Mutations in a minibinder against a stress-response A/B barrel protein

The target was a stress-response A/B barrel domain-containing protein from Cytophagia.

Target sequence: MKWLSLLFLAFVLLGCQTGNSEDIDQSERPFIHSVYFWFKEGVTEEQKEQFFADTEKLRDIEVVQVLYTGVPAETTRPIVGRSYDFAVIVHFKDIAAHDVYQQHPIHLALLENGASLWDKVMITDVN

Starting binder sequence: MEKIIIEDDGNRYLIILERKDENDGLARLYFYKYSKREKEYVLQFLRIYPDNGKKAARKLLRQFI

The two are predicted to dock like this:
């Protein structure tokens, strides 16, 4: 009984090493699209709140795996970039999924309603 | 006039939309790229539209965001 349990455990460990630890499948790495926004002078709190709400609607886009939104963290390290007002970070399976997102009506509406608020935008893409 | 700066993968761009020119009433969409060598924005294209140019400006912006 205990001997059979040890054999089962050893078999599971061998399978894990062969299937998992040996290769990180590059096709499993997300395409990460990160966008940092600076608002124009005079943008109201109501306009900001509507923009924030509109970014949350991006979660309804089927190809979006993960959505993070937020403001700069309250940190004191001088090298940390904290001059932006809002960040939107989106994970996709791959570049093709990002292309679907780019054309999605929810994303197009976000641009239509929000672009007049932005003084500057910085984009980073990681794959 | 609407104006936005875009920083993307080490490049810096400037998009300017003039929705109604004082002389002819047409919209003008300017697209610049910052040249580190010349230390200035260099015009890549100018397009002119009979409408207010907002759809064209949003289409251009969509390629970055």
């Amino acid at each position: 009984m205990k001997w059979l349990s040890l054999l089962f455990l050893a078999f599971v460990l061998l399978g894990c090493q062969t299937g998992n630890s040996e290769d990180i499948d590059q096709s499993e790495r997300p395409f990460i699209h990160s966008v940092y926004f600076w608002f124009k002078e005079g943008v109201t709190e109501e306009q900001k709140e509507q923009f924030f709400a509109d970014t949350e609607k991006l979660r309804d886009i089927e190809v979006v795996q993960v959505l993070y939104t937020g403001v700069p963290a309250e940190t004191t390290r001088p090298i940390v970039g904290r001059s932006y007002d809002f960040a939107v970070i989106v994970h996709f399976k791959d570049i093709a999924a990002h292309d679907v997102y780019q054309q999605h009506p929810i994303h197009l509406a976000l641009l239509e309603n929000g672009a007049s608020l932005w003084d500057k935008v910085m984009i980073t893409d990681v794959n | 006039m609407e104006k936005i700066i875009i920083e993307d993968d080490g490049n810096r761009y400037l998009i300017i939309l003039e929705r109604k020119d004082e002389n002819d009433g047409l919209a003008r969409l300017y697209f610049y790229k910052y040249s580190k060598r010349e230390k200035e924005y260099v015009l890549q294209f100018l397009r002119i539209y009979p409408d207010n140019g907002k759809k064209a400006a949003r289409k251009l912006l969509r390629q970055f965001i």

All structures and binding outcomes described here were computed rather than measured.

1. After p.Ile65Leu, the binder was predicted to match the affinity of the starting design, which remained the running best. Leucine still lay against target Val35, Leu111, Trp118 and Ile123, but lost contact with Val121 and a backbone hydrogen bond to His107. Binder Ile6 picked up the Val121 contact, and this hydrophobic patch appeared to accept either isomer.

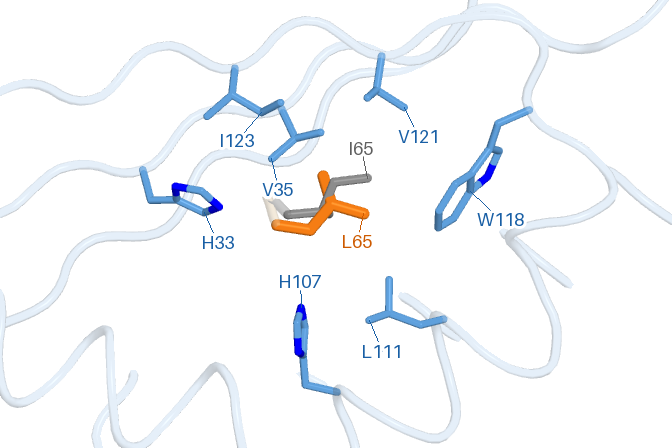
The p.Ile65Leu site, with the old side chain in gray, the new one in orange and target residues, including Val35, Leu111 and Trp118, in blue. These views use one predicted model apiece and draw its polar contacts as dashes; the text follows the consensus of the predictions, so the two can differ.

2. Carrying p.Leu61Phe, the mutant was modelled as a weaker binder than the running best. Leu61, in the binder's helix, had rested on target Trp118, whereas the mutant could not be placed with confidence. The larger, more rigid ring may have fitted poorly beside the tryptophan.

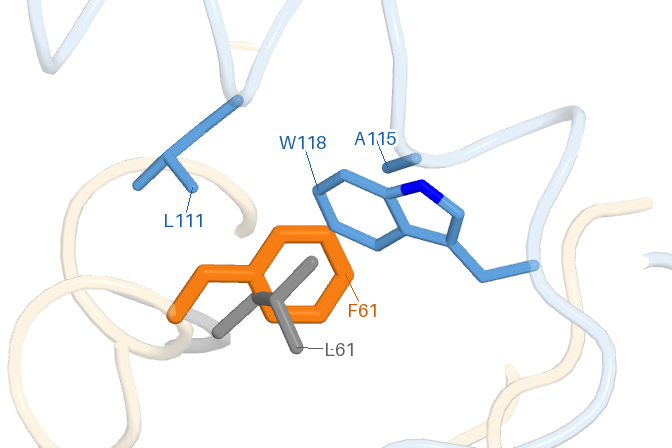
The p.Leu61Phe site with target Leu111, Ala115 and Trp118.

3. The mutation p.Arg62Tyr was judged unfavorable for predicted binding. The binder's helical Arg62 had contacted target Leu108 and Leu111, while its backbone hydrogen-bonded to Gln102. No reliable arrangement emerged for the mutant, perhaps because an aromatic ring could not adapt to the target's helix as flexible arginine had.

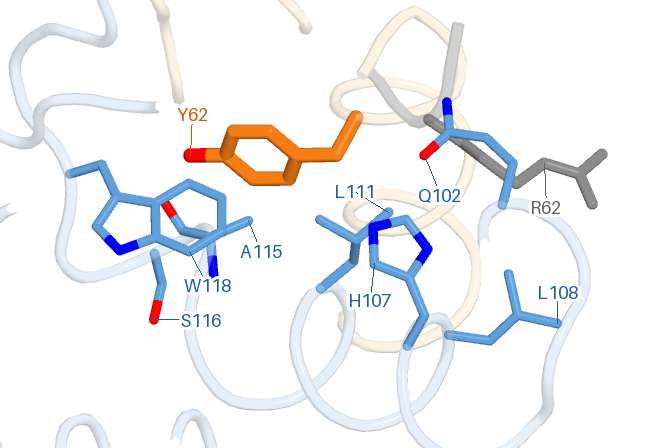
The p.Arg62Tyr mutant laid onto the earlier design's pose, with target Gln102, Leu108 and Leu111.

4. Introduced together into the running best, p.Lys3Arg, p.Glu7Phe and p.Arg58Gln produced a loss in computed binding. In the binder's first strand, Lys3 had only grazed the target, but Glu7 had formed a salt bridge with target Lys120. In its helix, Arg58 had contacted target Ala115. Losing the salt bridge was a plausible cost, although the mutant's placement was uncertain and no single mutation could be blamed.

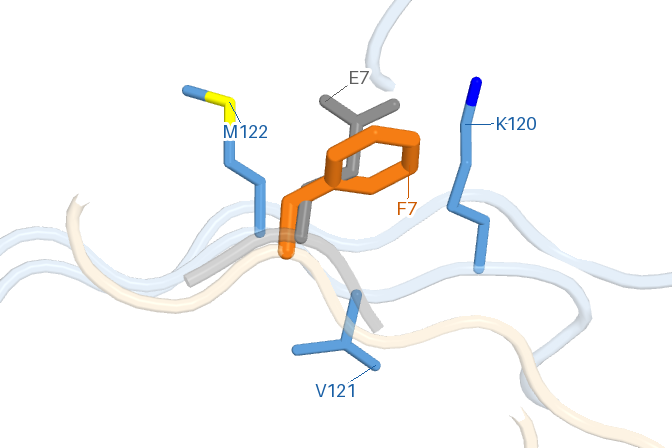
The p.Glu7Phe site with target Lys120, Val121 and Met122.

5. After p.Phe64Gln, the binder was expected to lose affinity relative to the running best. Phe64, at the end of the binder's helix, had merely brushed target His33 and Ile123, and the mutant gave no dependable complex. Such marginal contacts did not explain the loss.

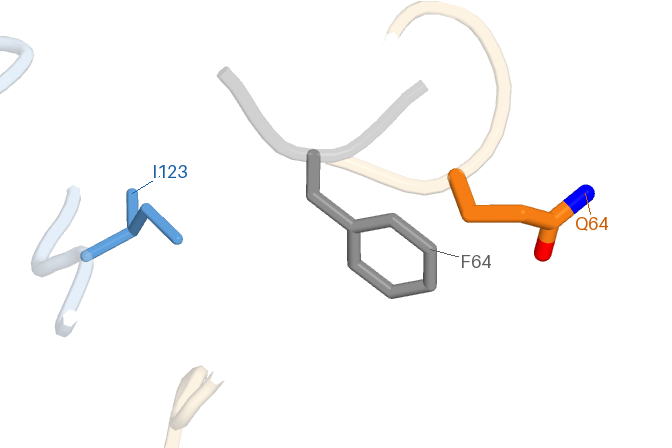
The p.Phe64Gln mutant superimposed on the earlier design's pose, with target Ile123.

6. With p.Lys3His, predicted binding was about the same as that of the running best, and the mutation was not retained. Lysine's glancing contacts with target Lys40, Trp118 and Asp119 gave way to a hydrogen bond to Asp119 and a backbone hydrogen bond to Lys40. Meanwhile, binder Ile65 lost contact with target Val35. New hydrogen bonds often add little because they replace bonds to water, as may have happened here.

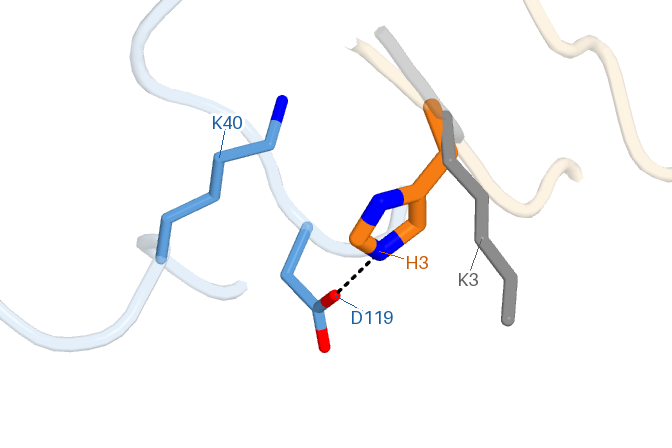
The p.Lys3His site with target Lys40 and Asp119.

7. The mutation p.Glu7Val counted as a setback for modelled binding. Binder Glu7 had paired its backbone with target Val121 and Ile123, lain against Lys120 and Met122, and formed the salt bridge to Lys120. Valine generally suits strands, yet this mutant had no well-defined placement, suggesting that glutamate's charge or reach mattered.

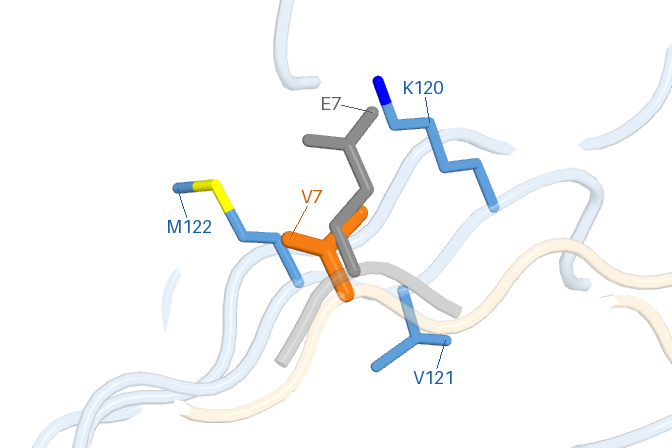
The p.Glu7Val site with target Lys120, Val121 and Met122.

8. Introduced into the running best, p.Arg58Val produced a large gain in predicted binding and was carried forward. Arginine at this helical position had touched target Ala115, whereas valine settled against Leu111 and Glu112. Binder Ile65 also exchanged target Val35 for Phe37, and binder Arg62 shifted its packing from target Leu108 to Gln102. A compact hydrophobic side chain probably seated the binder's helix better against the target's.

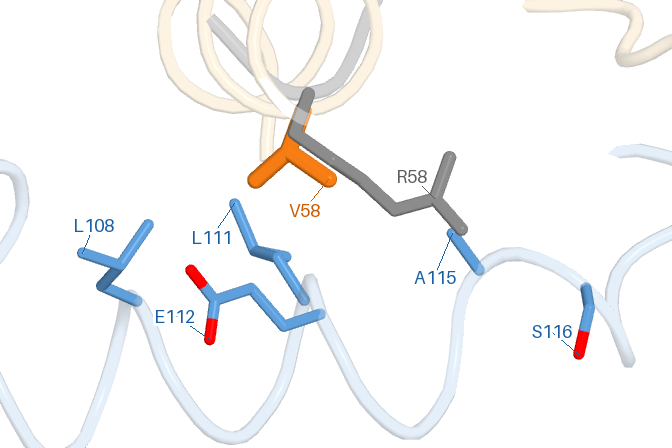
The p.Arg58Val site with target Leu111, Glu112 and Ala115.

9. After p.Phe64Ile, the binder showed a large loss in computed affinity. Binder Phe64 had made only faint contact with target His33, Gln102 and Ile123, but the mutant could not be positioned reliably. Since isoleucine, like glutamine, failed to replace it, hydrophobicity alone seemed insufficient, and the ring may have supported the binder's own structure.

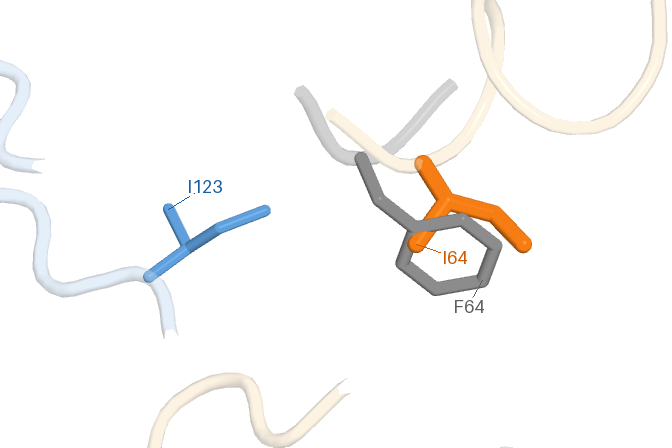
The p.Phe64Ile site with target Ile123.

10. Carrying p.Glu2Ile, the mutant was predicted to bind more strongly and became the running best. Glutamate, early in the binder's first strand, had skimmed target Lys40 and Ser116, while isoleucine made a nonpolar contact with Ala115 that plausibly helped secure the strand. Binder Met1 gained a backbone hydrogen bond to target Lys40, and binder Ile4 and Lys54 reached target Lys120 and Glu112, respectively, although binder Arg62 left target Leu111.

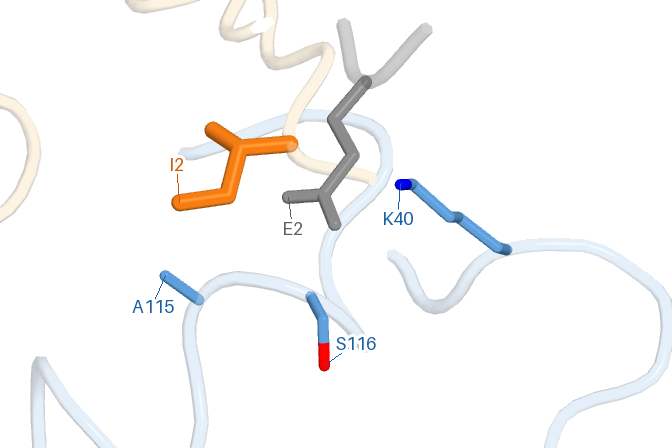
The p.Glu2Ile site with target Lys40, Ala115 and Ser116.

11. The mutation p.Arg62Tyr, now in the updated background, was strongly detrimental to predicted binding. Like arginine, tyrosine contacted target Leu108 and hydrogen-bonded through its backbone to Gln102. The contacts therefore left the loss unexplained, although tyrosine had now been disfavored in two backgrounds.

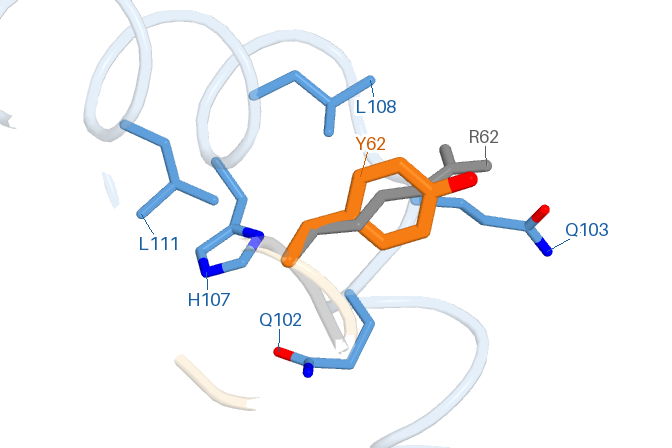
The p.Arg62Tyr site with target Gln102, Gln103 and Leu108.

12. Placed in the running best, p.Phe64Met reduced modelled binding. Methionine, like phenylalanine, scarcely met the target. However, neighboring binder Ile65 lost its contact with target Phe37 and its backbone hydrogen bond to His107, and binder Arg62 moved from target Leu108 to Leu111. This was consistent with Phe64 positioning the end of the binder's helix.

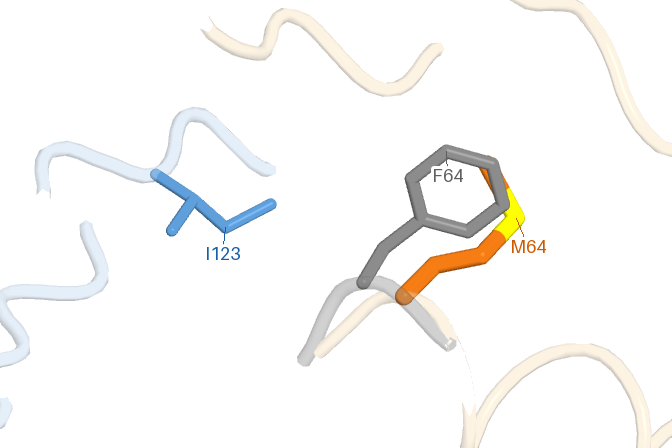
The p.Phe64Met site with target Ile123.

13. After p.Ile5Trp, expected affinity was on a par with the running best, which stayed unchanged. Tryptophan preserved the backbone hydrogen bonds to target Asp119 and Val121 and the contact with Lys120. It added packing against Asp119, while binder Glu7 ceased packing against Lys120. This strand position appeared to contribute mainly through its backbone.

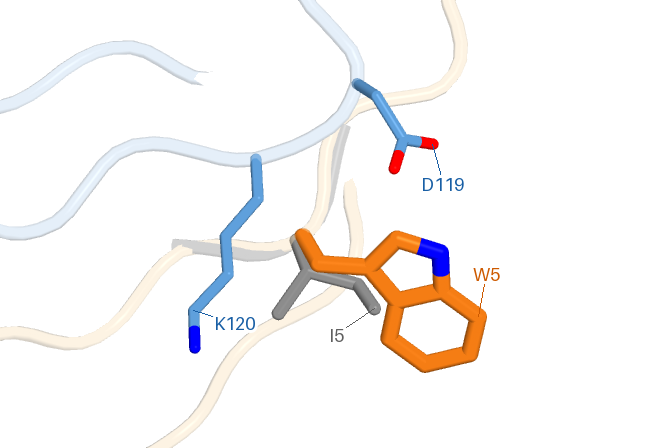
The p.Ile5Trp site with target Asp119 and Lys120.

14. Carrying p.Leu26Tyr, the mutant was predicted to bind no differently from the running best, and leucine was kept. Neither residue in this binder loop made a consistent contact with the target, which probably accounted for the tolerance.

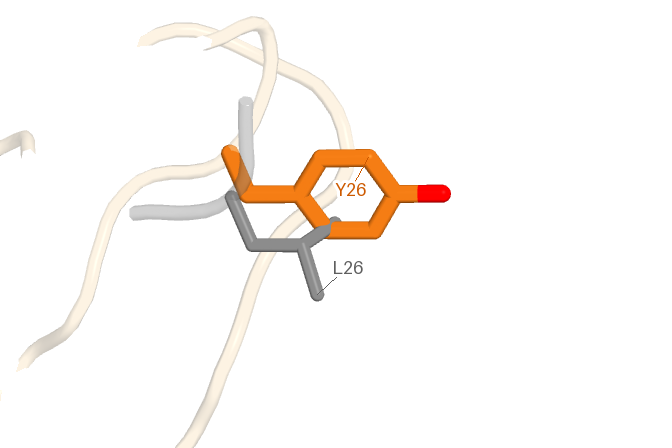
The p.Leu26Tyr site, with no target residue near enough to be drawn.

15. The mutation p.Arg62Ser was favorable for computed binding and entered the running best. Serine kept the backbone hydrogen bond to target Gln102 and added a hydrogen bond to Gln103. It gave up target Leu108, which binder Val58 now contacted. Set against the tyrosine mutants, this suggested that a small polar residue suited the site better than a bulky one.

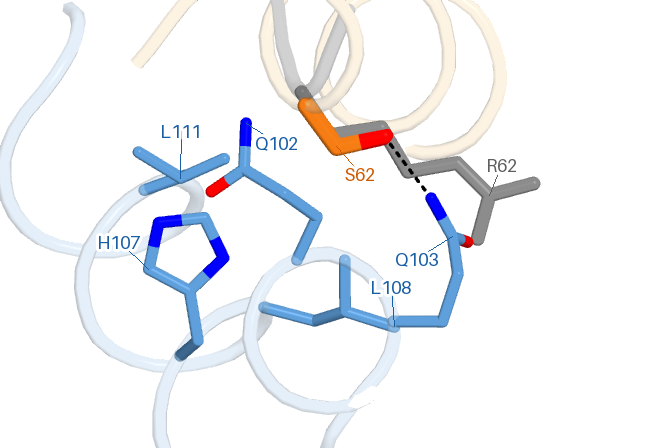
The p.Arg62Ser site with target Gln102, Gln103 and Leu108.

16. Introduced together, p.Asp8Lys, p.Arg19Pro and p.Ala57Leu produced a gain in predicted binding, and all three were carried forward. Binder Asp8 had placed a negative charge near target Asp125, whereas lysine formed a salt bridge with it and lay against Ile123. Binder Pro19, in a loop, made no lasting target contact, and helical Leu57 only grazed target Ala115. Binder Ile2 and Ile6 gained contacts, while Ile4 and Lys54 lost some. Turning repulsion into attraction was a reasonable explanation, but no mutant isolated it.

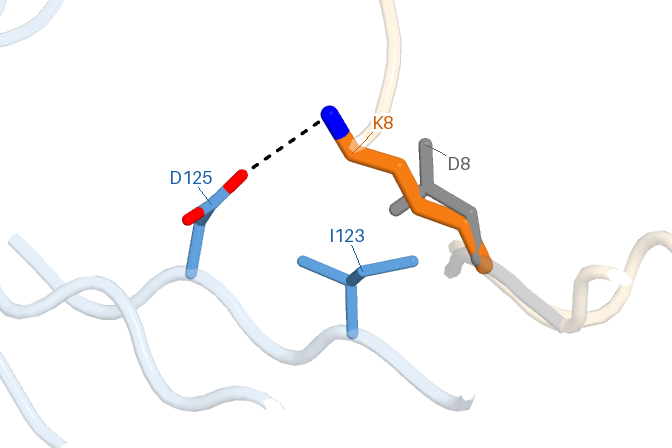
The p.Asp8Lys site with target Ile123 and Asp125.

17. After p.Glu7Met, p.Asp9Phe and p.Ile65Leu, the binder was predicted to lose affinity. Binder Met7 kept the strand pairing and reached target Trp38, but could not form the salt bridge with Lys120. Binder Phe9, like the loop aspartate it replaced, hardly met target Ile123. Binder Leu65 traded target Phe37 for Ile123 and added a backbone hydrogen bond to His107, while binder Ile2 and Ile6 each lost a contact. The result agreed with a preference for Glu7, though the three effects could not be separated.

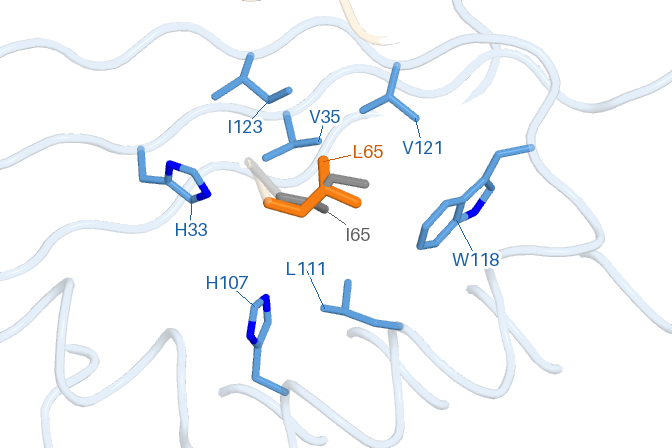
The p.Ile65Leu site with target His107, Leu111, Trp118 and Ile123.

18. Carrying p.Ile65Arg, the mutant was modelled as a far weaker binder than the running best. The terminal isoleucine had nestled among target Phe37, Leu111, Trp118 and Val121, with a backbone hydrogen bond to His33. Arginine made only tenuous contacts with target His33, His98, Gln102 and Ile123, and binder Ile2 and Ile6 also lost contacts. A long, charged side chain was presumably ill suited to this hydrophobic patch.

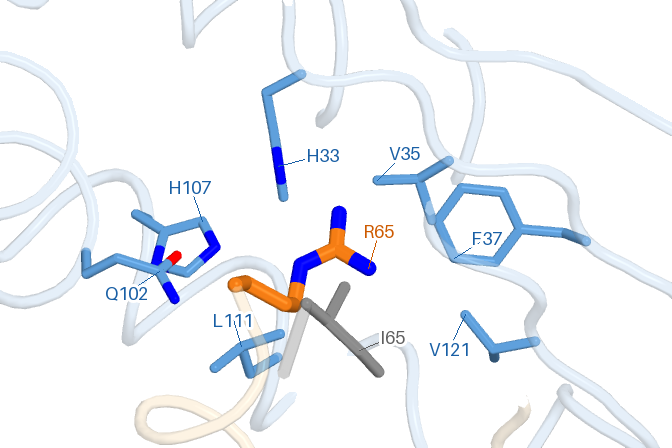
The p.Ile65Arg site with target His33, Phe37, Leu111 and Val121.

The best design overall was mutant 16, which combined p.Glu2Ile, p.Asp8Lys, p.Arg19Pro, p.Ala57Leu, p.Arg58Val and p.Arg62Ser. It was predicted to bind far better than the starting design, with a confidently modelled interface.

Final binder sequence: MIKIIIEKDGNRYLIILEPKDENDGLARLYFYKYSKREKEYVLQFLRIYPDNGKKALVKLLSQFI

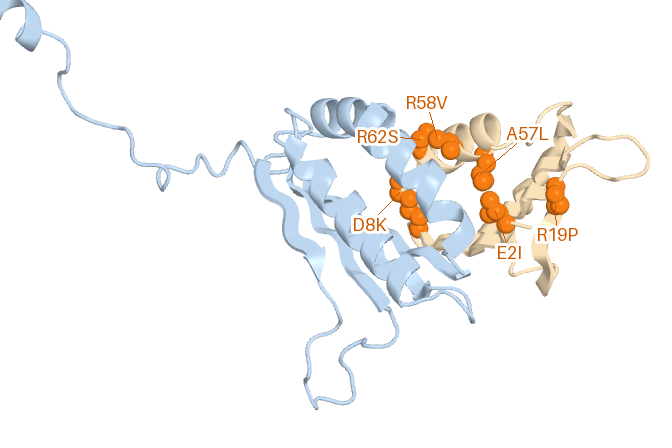
The whole final complex, with the target in pale blue, the binder in pale orange and the side chains that differ from the start as orange spheres.

The predictions favored a binder that paired its first strand with the target's strand, through backbone hydrogen bonds from positions 5 and 7 to target Asp119, Val121 and Ile123. Along that strand they favored hydrophobic Ile2 against target Ala115 and complementary charges: Glu7 opposite target Lys120 and, less certainly, Lys8 opposite target Asp125. In the binder's helix they favored compact Val58 against target Leu108 and Leu111, leucine at 61, small polar Ser62 beside target Gln103, and Phe64 despite its sparse contacts. Binder position 65 called for an aliphatic residue in the patch around target Leu111 and Trp118.

Binder positions 3, 5 and 26 tolerated the substitutions tried. The predictions argued against hydrophobic replacements for Glu7, phenylalanine at 61, tyrosine at 62, replacement of Phe64, and arginine at 65.